The target is the NIF system FeS cluster assembly NifU N-terminal domain-containing protein from Candidatus Pelagibacteraceae.

Target sequence: MDLEILKIASNTENHKVVKNHTHLSKNKNPICGDEMEISLLVKNDVIEDIGYQCKSCVYCQASVSMLSIKIKNKKIDQIKHLFSSVESFFDNTEIKINKEWQDFKKILNKKNISRKECLLLPFRTISKALKFKL

Starting nanobody, numbered sequentially along the chain: QVQLVETGGGLVQAGGSLRLSCAASGNTSSLQIMGWYRQAPGKQRELVAAINLEGYATYADSVQGRFTISRDNAKNAVYLQMNSLTPEDTAVYFCNATELLPKDIGSEEEYWGQGTQVTVSS

This is the structural model for those sequences.
């Protein structure tokens, strides 16, 4: 685990429950037993607020921390491309994502391939809440 | 507005141990990461170890298994237990504290101590 992962995981501003959430989901990593709950406030197709609660490894915390910061105040259609691209990363170590999502290369890279289930848990939990087909 | 004071440096024989301490004072409520860097003469400063509020830590490969970082959040203090010291560990050791800014990934403020000399004799 490198310092960059530690720094990303250490931002906990969205480590909370959104009390007036419109969407709520729970998910569990079947490999390591990491657990995550995501609460979203969605209005007019915009993610106005996001919160997470987790009992998870540092890679999962880095993934959900970055994801929560980057998707806040985005339209649901804007994030669909990111979520689709993340699915294919672990089949090919070359990630193809839009310029606006380039920071995700800090967690989705060759060094972290073995941490697939930890890194994907937040994406899968949000996809469950929003009923995305991935 | 954050001051870091290191203690515990000194001279030790190879194979020996030292424990470094760093206390933070001032506006310390948002120091998410604390750690240690070192700089040997003629070399660039390098990370030794860092630890966050939750206790997750990272280590340089050269010190893994010999050094242990720990943190007392109530005291805003960080410690480095250095075991099995070798002459290659001789350096000035700097305490670092990092405030992560909430607006953007990668936005941060860093604070540095004055450094403490560690000298390992053969």
């Amino acid at each position: 685990m490198d310092l960059e992962i530690l720094k990303i995981a250490s931002n906990t501003e969205n480590h909370k429950v959104v009390k007036n959430h419109t969407h709520l989901s729970k998910n569990k990593n079947p490999i390591c037993g990491d657990e995550m709950e995501i609460s979203l406030l969605v209005k007019n197709d915009v993610i106005e607020d996001i919160g997470y609660q987790c009992k998870s490894c540092v890679y999962c915390q880095a993934s959900v921390s970055m994801l929560s910061i980057k998707i806040k105040n985005k339209k649901i259609d804007q994030i669909k491309h990111l979520f689709s691209s993340v699915e294919s990363f672990f089949d090919n170590t070359e990630i193809k994502i839009n310029k606006e999502w380039q920071d995700f290369k800090k967690i989705l890279n060759k060094k972290n391939i073995s941490r697939k289930e930890c890194l994907l848990l937040p994406f899968r939990t949000i996809s469950k809440a929003l009923k995305f087909k991935l | 507005q954050v001051q870091l004071v290191e203690t515990g440096g000194g001279l030790v024989q190879a194979g020996g141990s030292l424990r470094l301490s760093c206390a933070a004072s001032g506006n310390t409520s948002s120091l998410q990461i604390m750690g240690w860097y070192r700089q040997a003469p003629g070399k660039q400063r390098e990370l030794v170890a860092a630890i966050n509020l939750e206790g997750y830590a990272t280590y340089a490969d050269s010190v893994q298994g010999r050094f242990t970082i720990s943190r007392d959040n109530a005291k805003n203090a960080v410690y480095l237990q250095m075991n099995s010291l070798t002459p290659e560990d001789t350096a000035v050791y700097f305490c670092n504290a990092t405030e992560l800014l909430p607006k953007d990934i990668g936005s941060e403020e860093e604070y540095w101590g004055q450094g403490t000399q560690v000298t390992v004799s053969s």

All structures and outcomes described here are computed rather than measured, and real binding may differ.

Step 1. If the binder takes on A50N and L100Y, its predicted engagement with the target is severely impaired. In the starting design, which serves as the template, CDR2 residue A50 grazes target L3 and L6, and CDR3 residue L100 rests against target K7 and S10. The variant cannot be placed reliably on the target. Both new side chains are larger and may crowd this helix, but their effects cannot be separated.

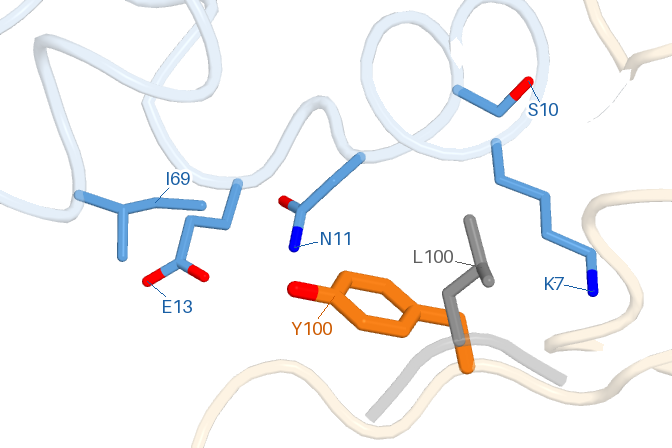
L100Y laid onto the template's pose near target K7, S10 and N11, with the old side chain gray, the new one orange and target residues blue. Here and below, any dashes link polar atoms that lie close in one sampled model; only those that persist from model to model count as bonds in the text.

Step 2. With L100G, the binder is expected to bind less tightly. Glycine has no side chain to cover target K7 and S10, and binder T58 also loses its contact with target L3. Leucine probably contributes by shielding the aliphatic stem of the lysine, so it stays.

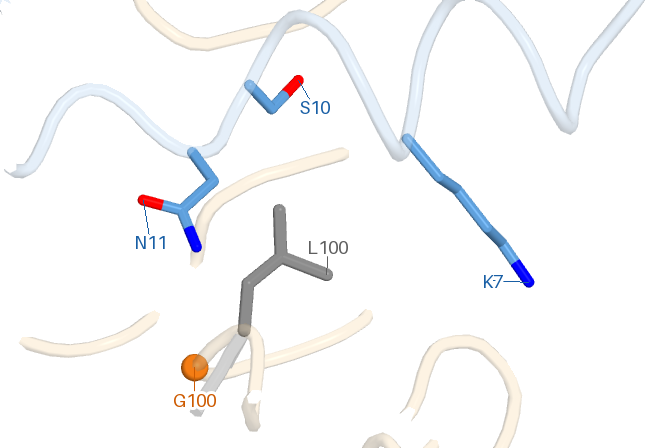
L100G with target K7, S10 and N11.

Step 3. Next to the template, the variant with E54M and Y56F is predicted to bind better. In CDR2, E54 only brushes target T12, whereas M54 lies against target Q61. F56 keeps the tyrosine's contact with target V58 but gives up Q61 and a hydrogen bond to the backbone of target S56. In CDR3, P102 gains a backbone hydrogen bond to target N11 and a contact with E13, while I105 reaches target I8. A less polar CDR2 may be cheaper to bury, although neither edit can be credited alone. This variant becomes the template.

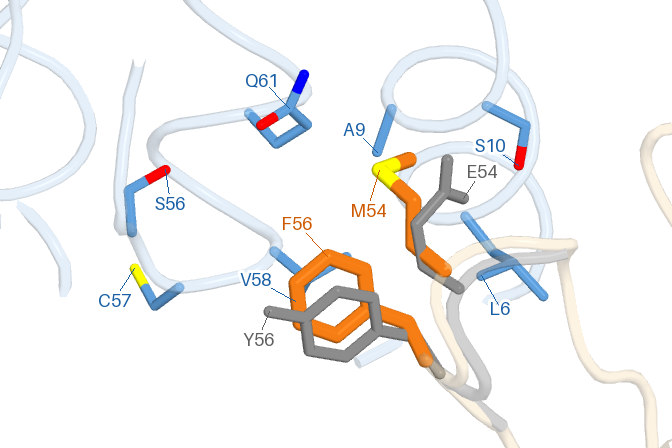
E54M and Y56F with target residues including S56, V58 and Q61.

Step 4. If the binder takes on D104Y, its engagement with the target will likely be preserved. Neither side chain at this CDR3 position makes a lasting contact. The backbone of binder K103 gains a hydrogen bond to target E13, while P102 lets go of target N11 and E13, an exchange that may roughly balance. The edit is not retained.

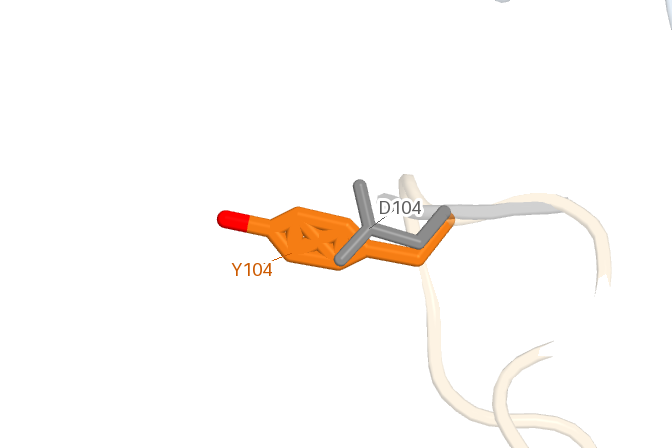
D104Y, with no target residue close enough to be drawn.

Step 5. With I33L and T58N, the binder is expected to bind far less tightly. I33 in CDR1 spans target L6, K7 and S10, but leucine misses S10. T58 in CDR2 sits against target M1 and L3 and hydrogen bonds to the M1 backbone, whereas asparagine keeps only the packing on M1. The target contacts of binder P102 also disappear, as does that of I105 with target I8. A looser hold on the target's N terminus is a plausible cause, but either edit could contribute.

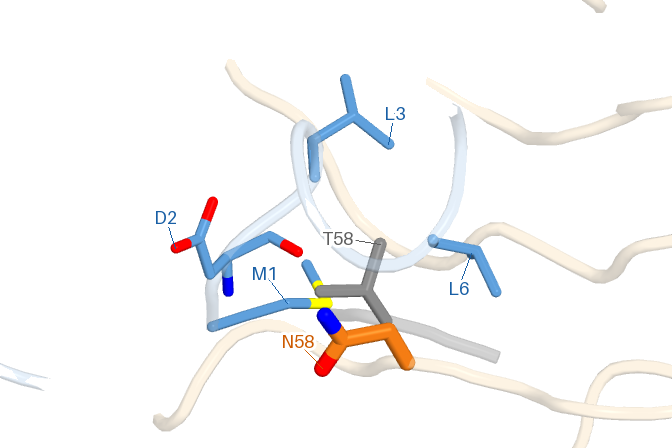
T58N with target M1, D2, L3 and L6.

Step 6. Next to the template, the variant with T58D and K103G is predicted to bind worse. Like asparagine, D58 still touches target M1 but loses the hydrogen bond and the contact with L3. It also brings a negative charge near target D2. In CDR3, G103 lacks the lysine's faint contact with target I69, and P102 leaves target N11 and E13. The repeated losses at position 58 suggest that threonine's hydroxyl and methyl both suit this site, though this pair does not isolate the effect.

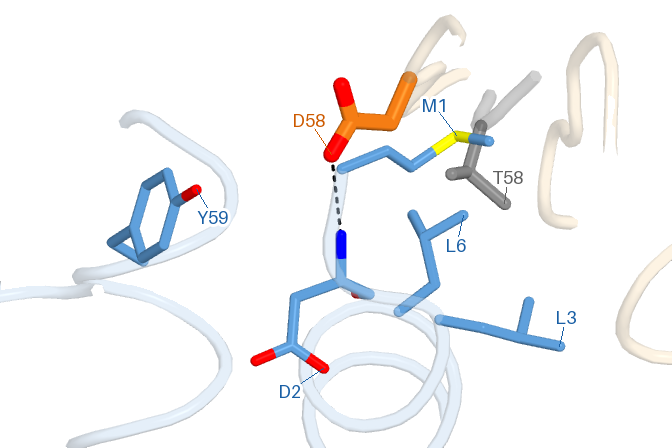
T58D with target residues including M1, D2 and L3.

Step 7. If the binder takes on I33V, its engagement with the target will likely be about the same. The shorter valine keeps target K7 but no longer reaches L6 or S10. Binder E110 forms a new salt bridge with K7, which may compensate. Position 33 thus seems to tolerate a smaller β-branched residue, but the template keeps isoleucine.

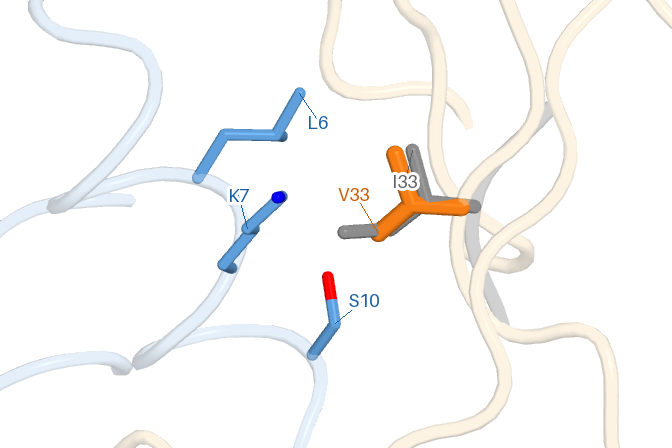
I33V with target L6, K7 and S10.

Step 8. With N52T, the binder is expected to bind much less tightly. N52 in CDR2 packs against target L6 and hydrogen bonds to S10, and threonine retains only the packing. Binder I33 also loses target S10, T58 trades target L3 for L6, and P102 loses target E13. The asparagine amide probably supplies a reach and geometry that the shorter threonine cannot match.

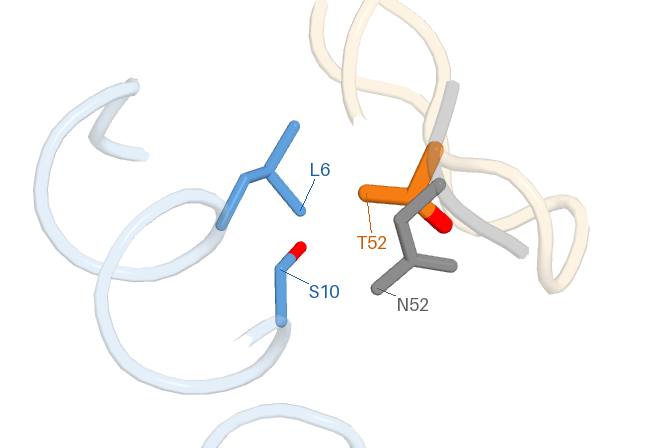
N52T with target L6 and S10.

Step 9. Next to the template, the variant with N52D and L100D is predicted to bind far worse. No reliable arrangement of the complex emerges. The edits replace the amide bonded to target S10 and the leucine covering target K7 and S10 with carboxylates. Burying two charges here is probably costly even with a lysine nearby, although the share of each is unknown.

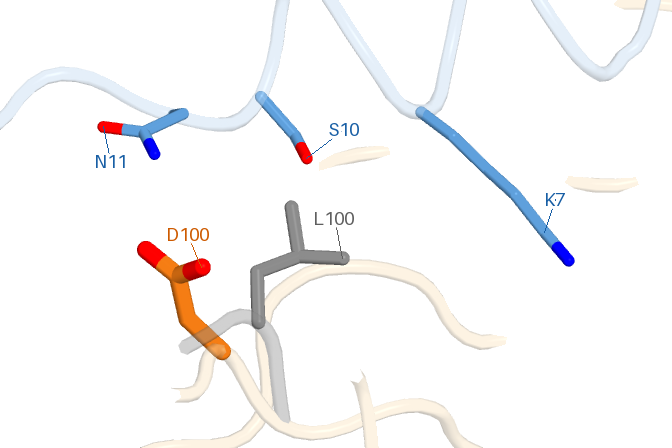
L100D with target K7, S10 and N11.

Step 10. If the binder takes on L101T, its predicted engagement with the target is essentially unchanged. Both side chains at this CDR3 position merely skim target N11, suggesting that little depends on them. Binder M54 gains a contact with target T12, and P102 loses one with target E13. The edit is not carried forward.

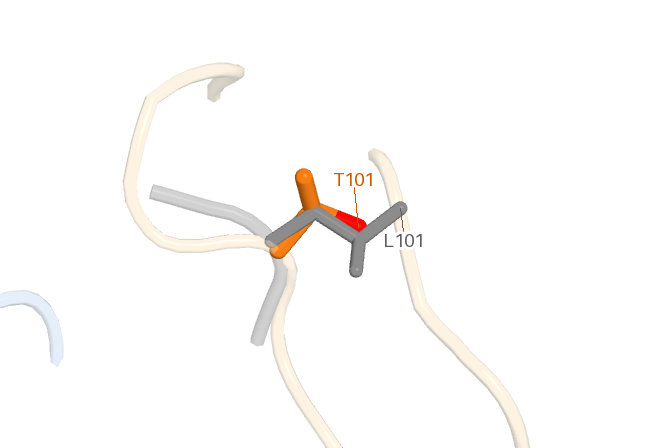
L101T, with no target residue close enough to be drawn.

Step 11. With F56G, the binder is expected to bind far less tightly. The ring that rests on target V58 is gone, glycine makes only marginal contact with target L6, V58 and Q61, and the binder shifts on the target. Binder L47 and M54 pick up target M1 and H15, respectively, but T58 loses target L3 and its hydrogen bond to M1, and P102 loses its bond to target N11. The ring therefore appears to help seat the whole interface.

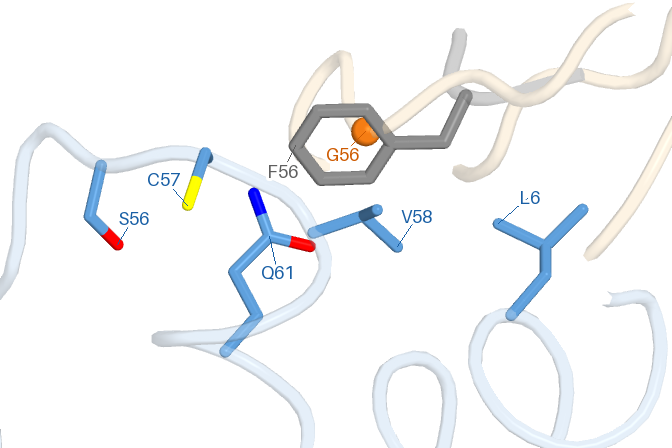
F56G with target residues including L6, V58 and Q61.

Step 12. Next to the template, the A50S variant is predicted to bind worse. Serine grazes target L3 and L6 just as alanine does, so the local contacts do not explain the drop. Farther away, binder P102 loses target N11 and E13, and I105 loses target I8. A hydroxyl may be poorly accommodated beside two leucines, which offer it no side-chain partner. Alanine is kept.

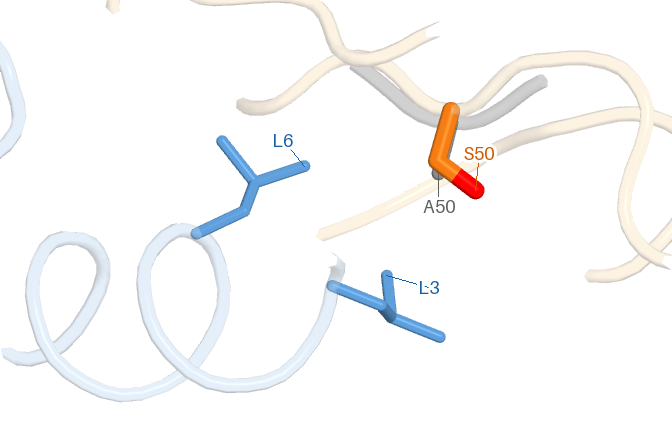
A50S with target L3 and L6.

Step 13. If the binder takes on K103R, its engagement with the target will likely be preserved. The lysine's slight contact with target I69 is lost, and arginine finds no stable partner. Binder P102 again loses target N11 and E13, and I105 loses target I8. Since this carries no evident cost, these CDR3 contacts seem dispensable and are a doubtful explanation for earlier drops. The template is unchanged.

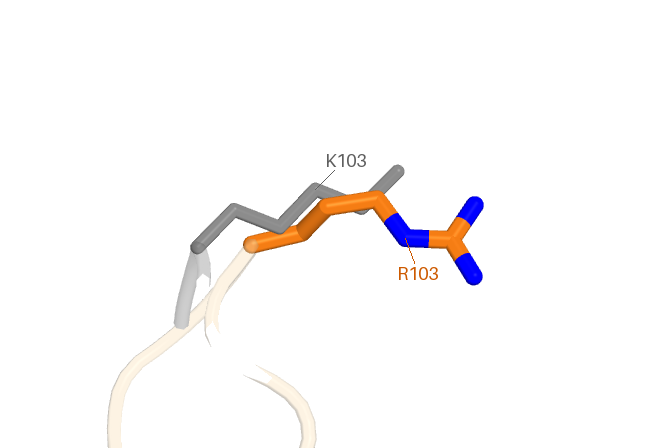
K103R, with no target residue close enough to be drawn.

Step 14. With A50E and F56T, the binder is expected to bind much less tightly. The model finds no dependable placement for it. Glutamate would put a larger, charged group beside target L3 and L6, and threonine would remove the ring from target V58. The single edits at these positions suggest that both could be harmful.

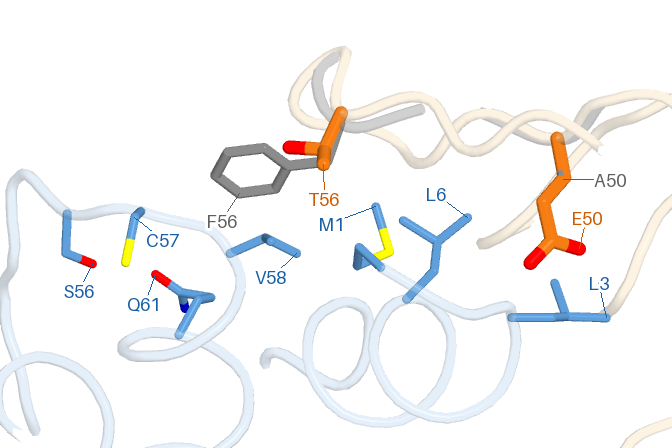
F56T and A50E laid onto the template's pose near target L3, L6, V58 and Q61.

Step 15. Next to the template, the variant with A50F and F56L is predicted to bind far worse. F50 presses against target L3, L56 touches target V58 and Q61, and M54 gains target T12. However, binder T58 loses target L3, and P102 loses target N11 and E13. Hydrophobicity alone is apparently insufficient: F50 may displace T58 from L3, or leucine may stand in poorly for the flat ring at position 56.

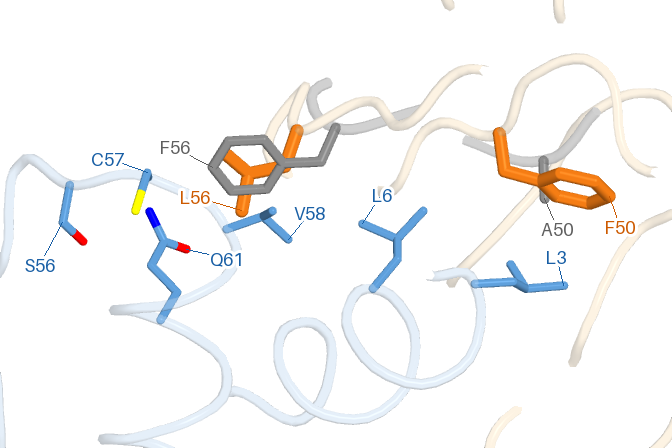
F56L and A50F with target residues including L3, L6, V58 and Q61.

Step 16. If the binder takes on K103G alone, its engagement with the target will likely be enhanced. In place of the lysine's marginal contact with target I69, the G103 backbone hydrogen bonds to target E13. Binder P102 releases target N11 and E13, and I105 releases target I8. Glycine may let the loop settle more comfortably, although a similar bond appears in step 4 without a net gain. The result points to T58D as the liability in step 6, and K103G is retained.

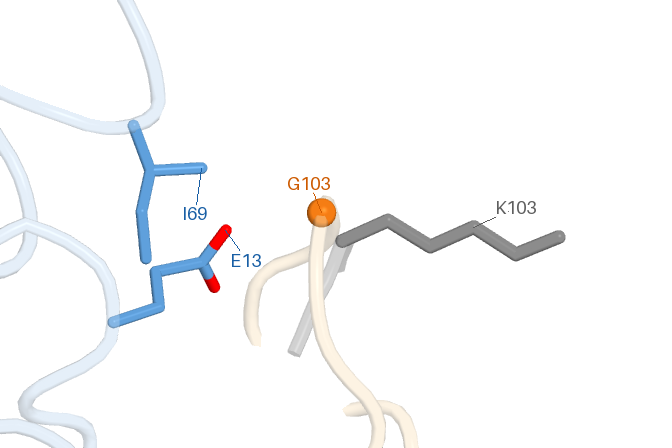
K103G with target E13 and I69.

The best design overall carries E54M, Y56F and K103G. It has a confidently modelled interface and is predicted to bind far better than the starting nanobody.

Final sequence: QVQLVETGGGLVQAGGSLRLSCAASGNTSSLQIMGWYRQAPGKQRELVAAINLMGFATYADSVQGRFTISRDNAKNAVYLQMNSLTPEDTAVYFCNATELLPGDIGSEEEYWGQGTQVTVSS

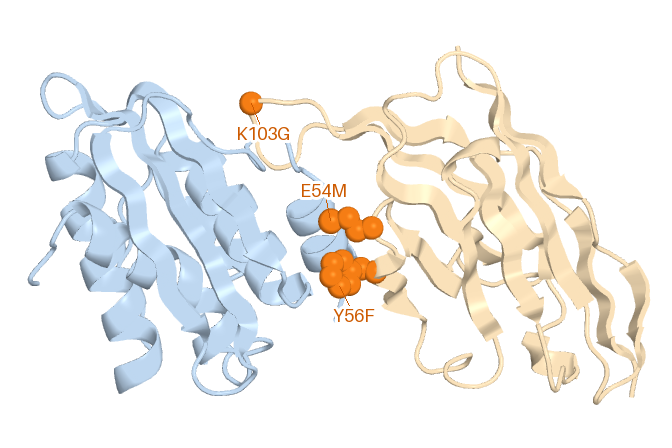
The final complex, with the target pale blue, the binder pale orange and the side chains that differ from the start as orange spheres.

The predictions favor a binder that closely covers the target's N-terminal helix. On the binder, threonine at 58 holds target M1 and L3, asparagine at 52 hydrogen bonds to target S10, and leucine at 100 covers target K7, S10 and N11. Position 33 accepts isoleucine or valine against K7, while position 50 does best as a small, nonpolar alanine. Framework L47 on target L3, the E108 salt bridge to target K7, and I105 against target M66 and D103 also contribute contacts, but are never varied.

Around this core, the predictions favor phenylalanine at binder position 56, against target C57 and V58, together with methionine at 54, which ends up beside target T12. Glycine is preferred at binder position 103, where the backbone bonds to target E13. Positions 101 and 104 tolerate the edits tried, even though binder D104 ends up near the like charge of target D103. The changes to avoid are added bulk or polarity at 50, loss of the ring at 56, and replacement of N52, T58 or L100, bearing in mind that several of these are seen only in paired edits.